User: The target is a response regulatory domain-containing protein from Hyphomicrobium: MFDGNRATVLVVDDEIFVRMDLVDALAAAGYTTREAGCAAEAIEVLEQQADIAVLFTDIQMPGSMDGLALAHYVREMWPPIAIVISSGNCSPAVDDLPSGAQFLAKPYSREDFSRTLELVESRIATC

The starting binder is a nanobody: QVQLVESGGGSVQAGGSLRLSCAASGSISSITQIGWFRQAPGKEREGVAALNYDDGSTYYADSVKGRFTVSLDNAKNTVYLQMNSLKPEDTALYYCAAEVYDRGGERTSGIIIYWGQGTQVTVSA

Co-folded model of the target and the binder:
């Protein structure tokens, strides 16, 4: 049921603690969330649910596709979706990110999180 | 649907050990992770330890690293939390939670979290 909340965010992370913390932070900021634990699950959710406006994915995940590869796939297959890529273990070069993606290094402050969401909101508004 | 039953809680003196069990039943083939969480009165729930079924990796809160160990017995569909060198600040209601990826067929797929009822751990000074 749509009730005037902010955009729906697909959160992709294989670590249950980190993913639940992010979901809680997004819910507190007024977002609706969907969750996936790997790229294959994320793609299934995206194929089934047209109202997802943001992908928020961790880079390192198990399976044949990591989060960076997922982000590139999503940019290609669902161009309007805003993309946030997060990692604590590596920092990809800017040129390695899909066009228009935001990168958020872990650990991140509430200020960094809020700034990233503002940028995401601006991209959704222009698409 | 997944049902989780925790056991093994109790009272122990500081420095002691306890082993918690989380027995899973129902549609358990879809479980992707099981995690242990705890909540002390007046505090927020916090993650303690988790085990990923796909690759066997484990995760621990910094406050319990080196003292707690999570493990899985596939034959019994039971996840254990071995708690050693217990401290009074470990006193809390301990819950297990199972993460399931539900393939909804023609419906939207997604992650569902099932929670147990909890088991009390009390560590006296």
């Amino acid at each position: 049921m749509f009730d005037g909340n902010r955009a729906t965010v697909l959160v992709v992370d294989d670590e249950i603690f980190v993913r639940m913390d992010l979901v809680d932070a997004l819910a507190a900021a007024g977002y609706t969330t969907r969750e996936a634990g790997c790229a294959a699950e994320a793609i299934e959710v995206l194929e089934q649910q047209a109202d997802i406006a943001v992908l928020f994915t961790d880079i390192q995940m198990p399976g044949s596709m990591d989060g960076l590869a997922l982000a590139h796939y999503v940019r290609e297959m669902w161009p309007p979706i805003a993309i946030v890529i997060s990692s604590g273990n590596c920092s990809p070069a800017v040129d390695d990110l899909p066009s228009g993606a935001q990168f958020l290094a872990k650990p991140y402050s509430r200020e960094d999180f809020s700034r990233t969401l503002e940028l995401v909101e601006s991209r959704i508004a222009t698409c | 649907q997944v049902q989780l039953v925790e056991s093994g809680g109790g009272s122990v003196q500081a420095g002691g050990s306890l082993r918690l069990s989380c027995a899973a039943s129902g549609s358990i083939s879809s479980i992707t992770q099981i995690g242990w969480f705890r909540q002390a009165p007046g505090k927020e729930r916090e993650g303690v330890a988790a085990l990923n079924y796909d690759d066997g990796s484990t995760y621990y809160a910094d406050s319990v690293k080196g003292r707690f160990t999570v493990s899985l017995d596939n034959a019994k569909n039971t996840v254990y939390l071995q708690m050693n060198s217990l401290k009074p600040e470990d006193t809390a209601l301990y819950y297990c939670a199972a993460e399931v990826y539900d393939r909804g067929g023609e419906r939207t797929s997604g992650i569902i979290i099932y929670w147990g009822q909890g088991t009390q751990v009390t560590v006296s000074a």

Where do they meet?

Advisor: The target offers a hydrophobic patch of Ile16, Phe17 and Met20 beside Arg19, a strand from Arg34 to Ala36, and a helix bearing Glu41, Glu44 and Gln48. The binder's Phe37, Ala50 and Trp115 cover the patch, with its Gln33 and Tyr59 at the edge, while its CDR3 loop reaches the arginine, strand and helix. Numbering is sequential along each chain and follows no antibody scheme. All structures and binding effects here are computed, not measured.

User: Is p.Glu99Asp in the binder's CDR3 a gain-of-affinity edit?

Advisor: No, predicted affinity falls sharply. Binder Glu99 forms a salt bridge with target Arg19. Aspartate keeps the charge but is one carbon shorter, so it may not reach, although this candidate has no reliable pose to confirm that. The starting design remains the incumbent, meaning the best so far.

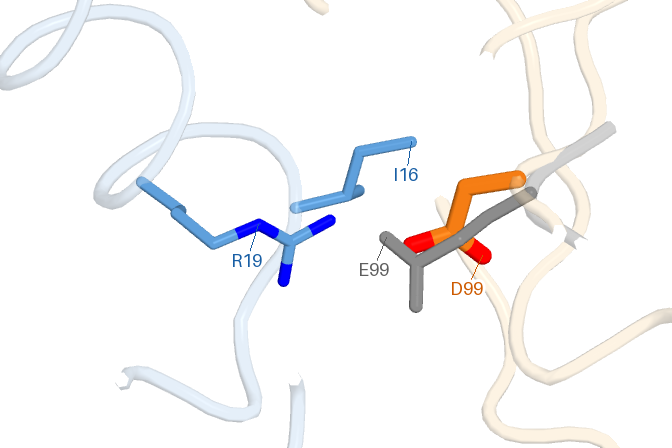
Binder p.Glu99Asp is overlaid on the earlier pose, with the old side chain gray, the new one orange, and target Ile16 and Arg19 blue. Only one of the repeated predictions is pictured each time, with dashes for its possible hydrogen bonds; the description keeps to bonds found in a majority of the models.

User: Does p.Ile111Val in CDR3 lose or gain affinity relative to the incumbent?

Advisor: Neither, by prediction, so Ile111 stays. The smaller valine still lies against target Glu35 and Ala36 and makes a backbone hydrogen bond with Glu35. It gives up target Arg19, and binder Ser109 loses its backbone bond to target Gln48, so the changes may cancel.

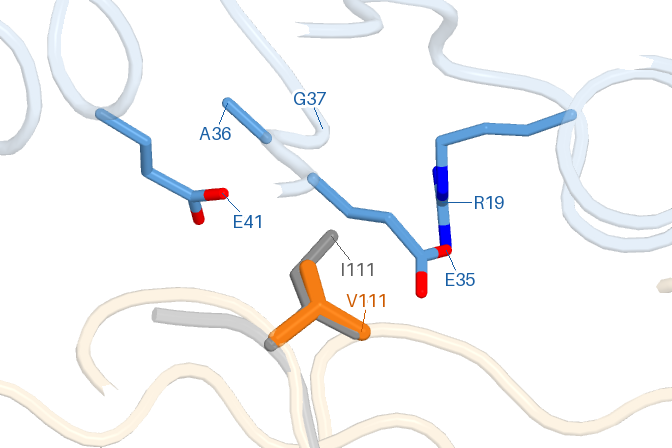
Binder p.Ile111Val is shown with target Arg19, Glu35 and Ala36.

User: Is p.Ile113Tyr in CDR3 likely to make the binder stickier?

Advisor: Yes, it is predicted to be stickier and becomes the incumbent. Isoleucine only grazes target Ile16. Tyrosine rests against target Ile16, Met20 and Glu35 and hydrogen-bonds to Arg19 and Glu35. A ring tipped with a hydroxyl seems well suited to this boundary between greasy and charged surface. Binder Thr108 also gains contact with target Gln48.

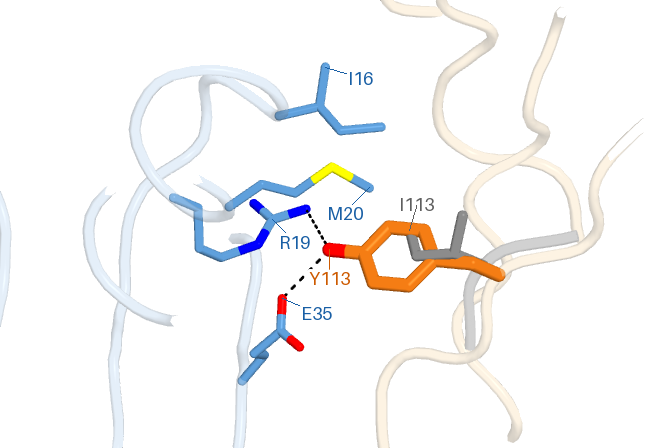
Binder p.Ile113Tyr is shown with target Ile16, Arg19, Met20 and Glu35.

User: Predict the consequence of p.Tyr59Phe in CDR2 for target engagement.

Advisor: Essentially no change is expected, and Tyr59 is kept. Either ring leans on target Glu15, suggesting that the hydroxyl adds little here. Binder Thr108 loses contact with target Gln48 at no evident cost.

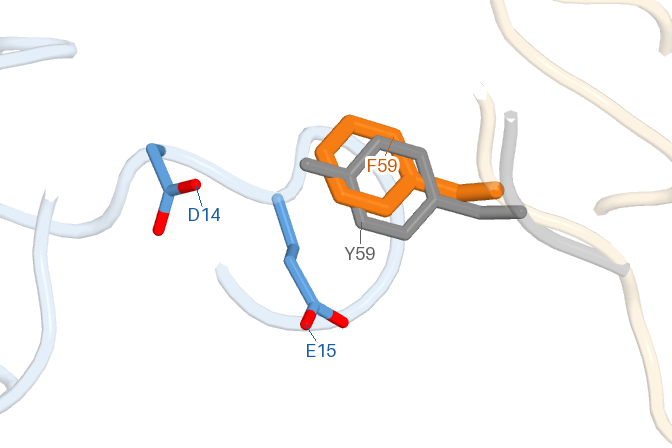
Binder p.Tyr59Phe is shown with target Asp14 and Glu15.

User: Is p.Tyr101Phe in CDR3 a gain-of-affinity edit?

Advisor: Yes, predicted affinity improves, and the edit joins Tyr113 in the incumbent. Removing the hydroxyl sacrifices a hydrogen bond to target Glu44, but the ring stays against target Glu41 and Glu44 and now reaches Val45. Nonpolar packing is probably worth more here than a bond that water can also supply. Binder Thr108 slips away from target Gln48 and Gln49.

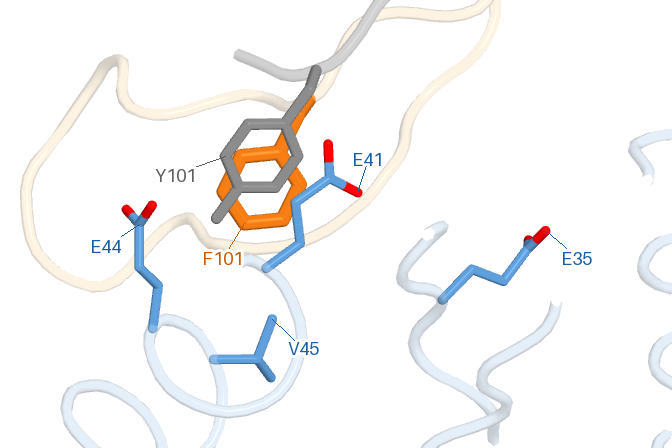
Binder p.Tyr101Phe is shown with target Glu41, Glu44 and Val45.

User: Does p.Gln33Asn in CDR1 lose or gain affinity?

Advisor: It loses a great deal of predicted affinity and is dropped. Glutamine bonds to the backbone of target Asp14 and touches Ile16. With asparagine, the binder adopts a different pose, where this residue meets target Phe17 and Met20 and bonds to Asp21. The longer amide may help anchor the original orientation.

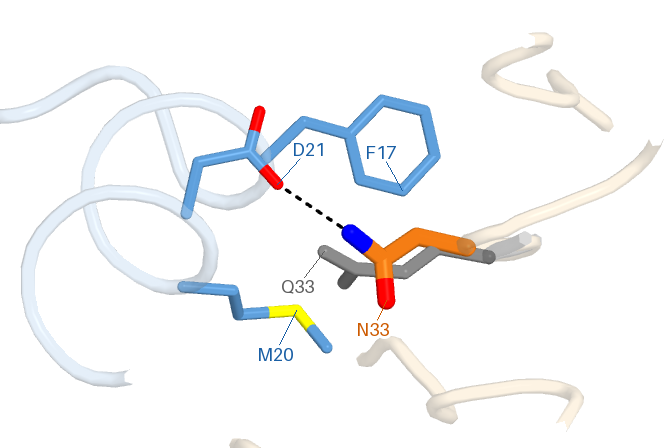
Binder p.Gln33Asn is shown with target Phe17, Met20 and Asp21, with the old binder overlaid on the new pose.

User: Are p.Ala50Thr and p.Tyr59Trp, together in CDR2, likely to make the binder stickier?

Advisor: No, modelled binding is about the same, so neither is kept. Binder residue 50 trades target Phe17 for Ile16, which binder Gln33 stops touching. Tryptophan loses tyrosine's contact with target Glu15 and finds no lasting partner. The pair is tolerated, though their separate effects are unknown.

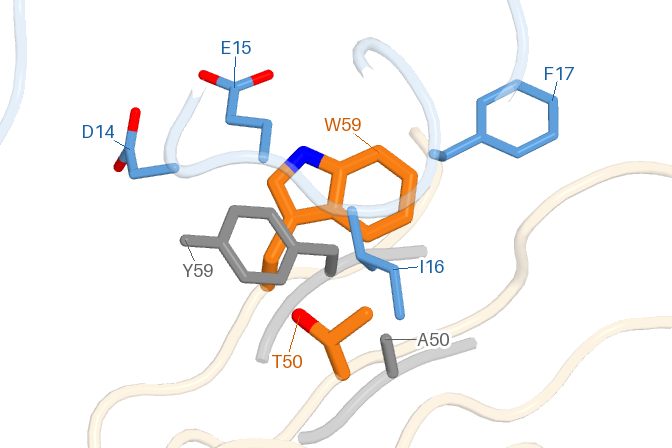
Binder p.Ala50Thr and p.Tyr59Trp are shown with target Asp14, Glu15, Ile16 and Phe17.

User: Predict the consequence of p.Gly110Arg with p.Tyr113Gly, both in CDR3.

Advisor: Much weaker engagement is expected, and the incumbent stands. Binder Gly110 brushes target Glu35 and Val45, whereas arginine holds on to nothing steadily. Glycine at 113 removes the tyrosine's whole network, and binder Ile111 loses its contact with target Arg19 and its backbone bond to Glu35. Losing the ring is a plausible cause, but neither edit is isolated.

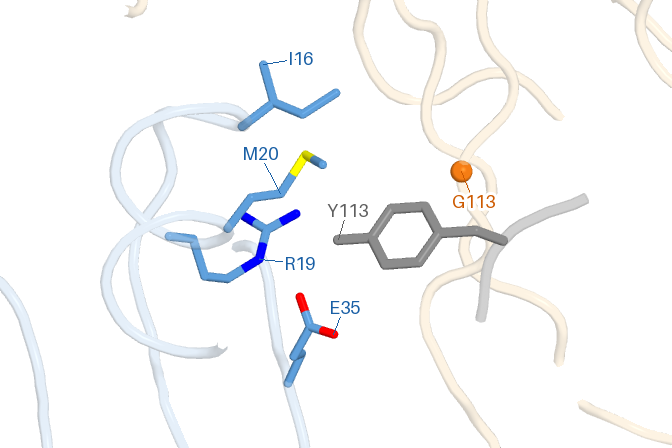
Binder p.Tyr113Gly is shown with target Ile16, Arg19, Met20 and Glu35.

User: Is p.Ser109Met with p.Tyr113Val a gain-of-affinity combination in CDR3?

Advisor: No, it greatly reduces predicted affinity and is discarded. Methionine cannot reproduce serine's hydrogen bond to target Gln48, and valine lacks tyrosine's reach and hydroxyl. Either could matter, but no dependable pose emerges to show how.

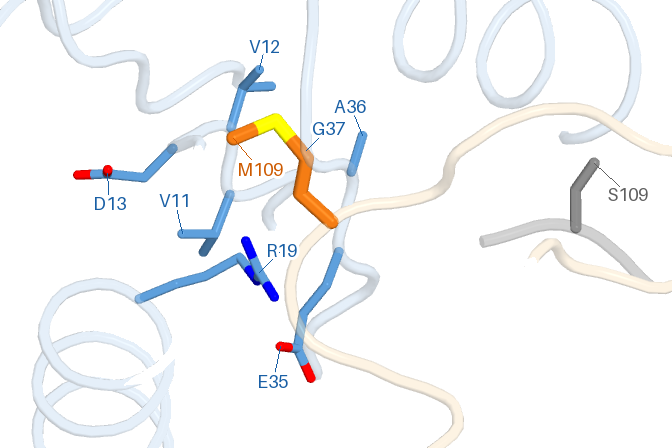
Binder p.Ser109Met is overlaid on the earlier pose, with target Arg19, Glu35 and Ala36.

User: Does p.Thr32Ser in CDR1 lose or gain affinity?

Advisor: It loses heavily in the prediction, so Thr32 stays. Threonine only skims target Glu41, and serine makes no stable contact. Binder Gln33 and Ile111 lose their packing against target Ile16 and Arg19, respectively. The edited residue's own contacts don't explain so large a drop; its methyl group may support the loop's shape.

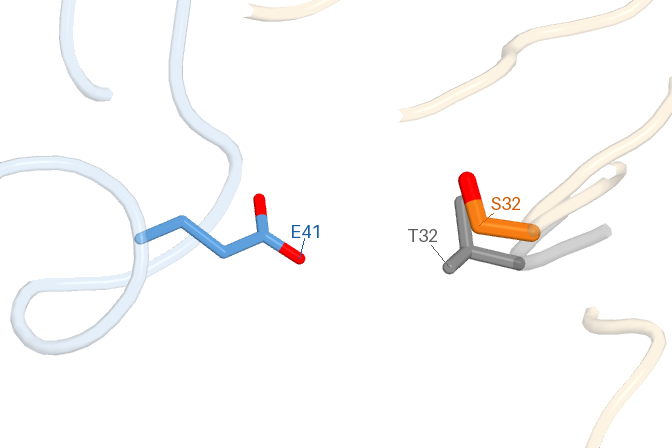
Binder p.Thr32Ser is shown with target Glu41.

User: Are p.Ser109Pro and p.Tyr113Asn together likely to make the binder stickier?

Advisor: No, the candidate is predicted to be far less sticky and is set aside. Proline touches target Val45 and Gln48 but loses serine's hydrogen bond, while asparagine retains only target Met20 among tyrosine's partners. A new bond from binder Thr108 to target Gln49 apparently cannot compensate. The blame cannot be divided between the edits.

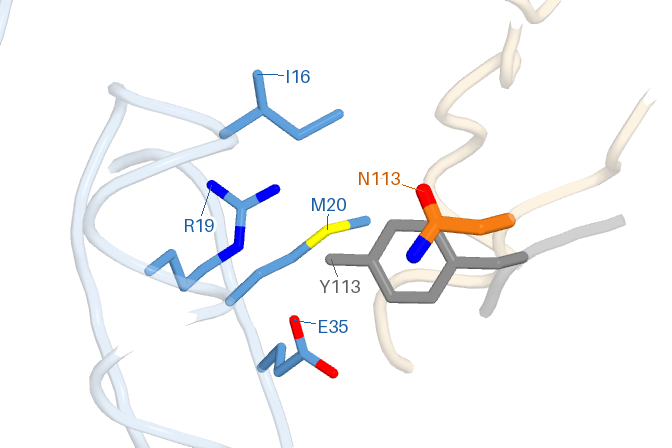
Binder p.Tyr113Asn is shown with target Ile16, Arg19, Met20 and Glu35.

User: Predict the consequence of p.Phe101Lys for target engagement.

Advisor: Far weaker engagement is predicted, so Phe101 stays. Lysine might seem a match for the acidic helix, yet it touches only target Glu41, leaving Glu44 and Val45. The pose shifts, breaking binder Arg103's salt bridge to target Glu44 and binder Ile111's backbone bond to target Glu35. This position appears to need a ring's broad surface more than a complementary charge.

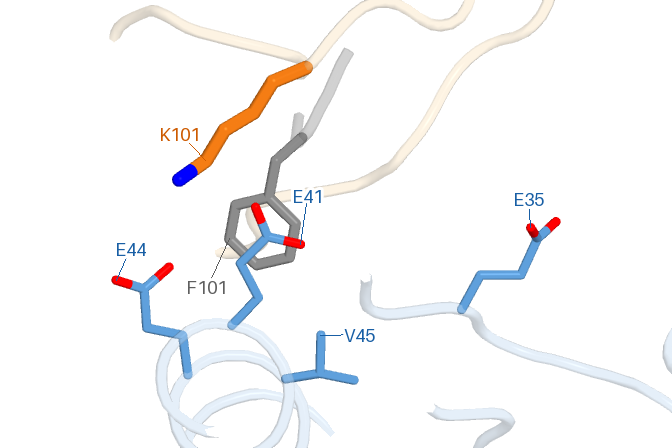
Binder p.Phe101Lys is shown with target Glu41, Glu44 and Val45.

User: Is p.Ile111Val a gain-of-affinity edit on the present incumbent?

Advisor: No, computed affinity is again about level, and isoleucine is retained. Both residues lie against target Glu35 and Ala36 and bond to the Glu35 backbone. Isoleucine's extra touch on target Arg19 seems dispensable.

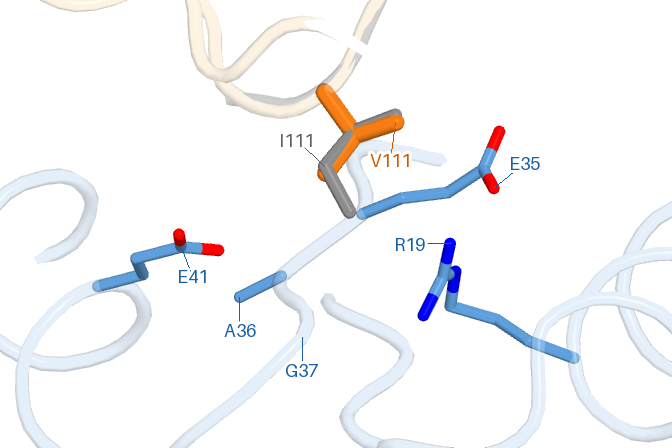
Binder p.Ile111Val is shown with target Arg19, Glu35 and Ala36.

User: Does p.Ile111Tyr lose or gain affinity?

Advisor: It loses substantial predicted affinity and is not kept. Tyrosine adds packing and hydrogen bonds with target Gly37 and Glu41, but the backbone bond to target Glu35 disappears. Binder Phe101 also leaves target Glu44, and binder Tyr113 loses its bond to target Arg19. The added bulk probably disturbs more valuable interactions than it creates.

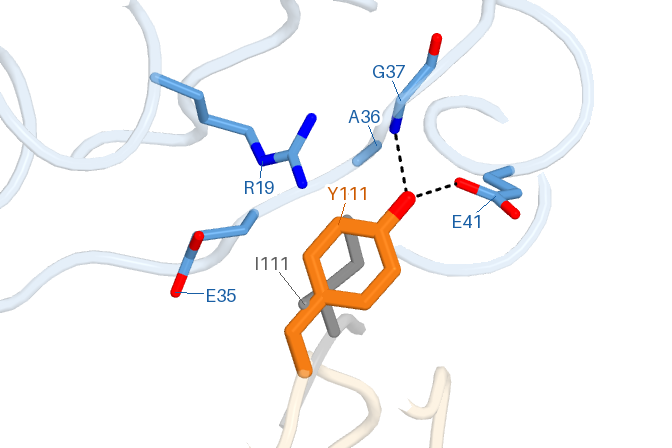
Binder p.Ile111Tyr is shown with target Arg19, Glu35, Gly37 and Glu41.

User: Are p.Ser109Leu and p.Ile111Trp together likely to make the binder stickier?

Advisor: No, it is expected to be much less sticky, and the incumbent holds. Leucine lacks the hydroxyl that bonds to target Gln48, and tryptophan may crowd the target strand where isoleucine fits. With paired edits and no trustworthy pose, both explanations are tentative.

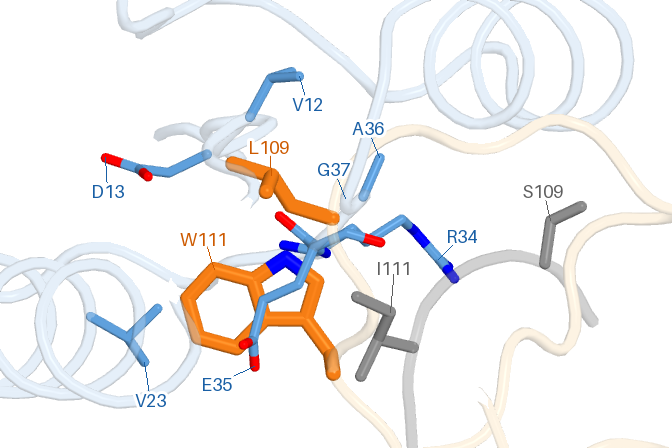
Binder p.Ser109Leu and p.Ile111Trp are overlaid on the earlier pose, with target Arg34, Glu35 and Ala36.

User: Predict the consequence of p.Gly110Asp with p.Tyr113Asn.

Advisor: Predicted engagement is far weaker, so neither is carried forward. The candidate cannot be placed with confidence. Aspartate could be repelled by nearby target Glu35, and asparagine is probably too short to replace tyrosine, but their shares are unresolved.

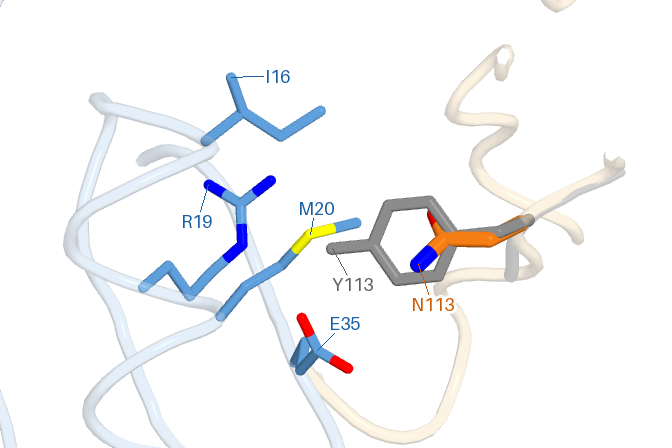
Binder p.Tyr113Asn is overlaid on the earlier pose, with target Ile16, Arg19, Met20 and Glu35.

User: Is p.Thr108Gly with p.Ser109Thr a gain-of-affinity combination in CDR3?

Advisor: Yes, predicted affinity improves, making this the incumbent. Binder residue 109 exchanges its hydrogen bond to target Gln48 for packing against target Glu44, Val45 and Gln48. Binder residue 108 remains peripheral, while the backbone of binder Arg107 gains a bond to target Arg34. The added methyl may fill space against the helix, and glycine may let the loop settle, but neither earns the credit alone.

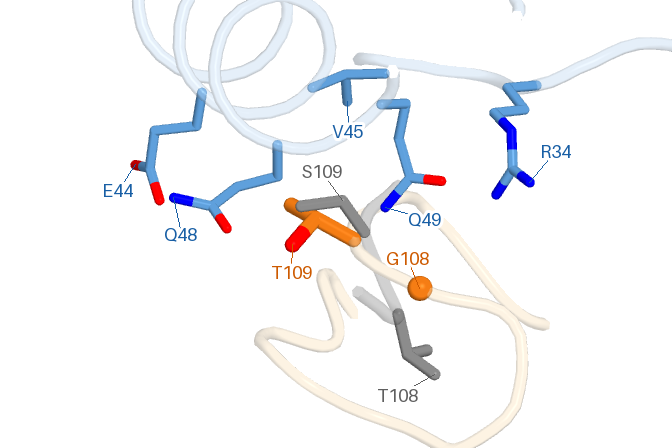
Binder p.Thr108Gly and p.Ser109Thr are shown with target Arg34, Glu44, Val45, Gln48 and Gln49.

User: Which design is best overall?

Advisor: The one carrying p.Tyr101Phe, p.Thr108Gly, p.Ser109Thr and p.Ile113Tyr. It has a confidently modelled interface and is predicted to bind far better than the start.

Its sequence is: QVQLVESGGGSVQAGGSLRLSCAASGSISSITQIGWFRQAPGKEREGVAALNYDDGSTYYADSVKGRFTVSLDNAKNTVYLQMNSLKPEDTALYYCAAEVFDRGGERGTGIIYYWGQGTQVTVSA

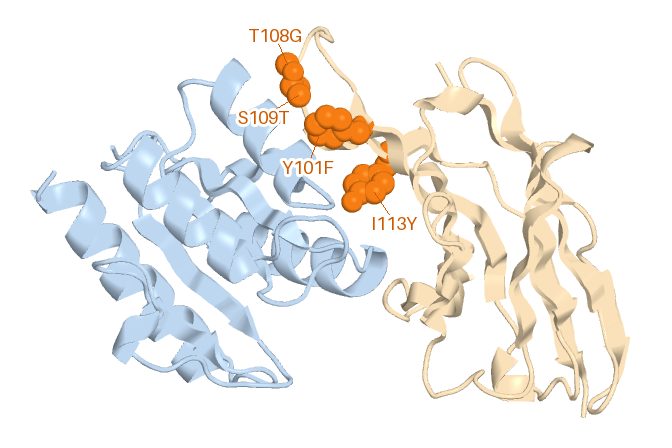
The final complex shows the target in pale blue and the binder in pale orange, with side chains changed from the start as orange spheres.

User: What does this target want from a binder?

Advisor: The predictions favor a closely fitted CDR3. That means tyrosine at 113 linking the target's hydrophobic patch to Arg19 and Glu35, phenylalanine at 101 against the target's acidic helix, and compact isoleucine or valine at 111 along its strand. Glycine at 108 and threonine at 109 are favored as a pair.

They also favor keeping binder Glu99 for target Arg19, binder Gln33 for the target Asp14 backbone, and binder Thr32 despite its slight contact. Binder Phe37 and Trp115 cover the patch and binder Arg103 pairs with target Glu44, though no candidate tests them. Binder positions 50 and 59 appear more forgiving.

The predictions argue against trimming binder residues 32, 33 or 99, placing lysine at 101, or putting a large aromatic at 111. Every candidate that shrinks Tyr113 also fares much worse, although always alongside another edit.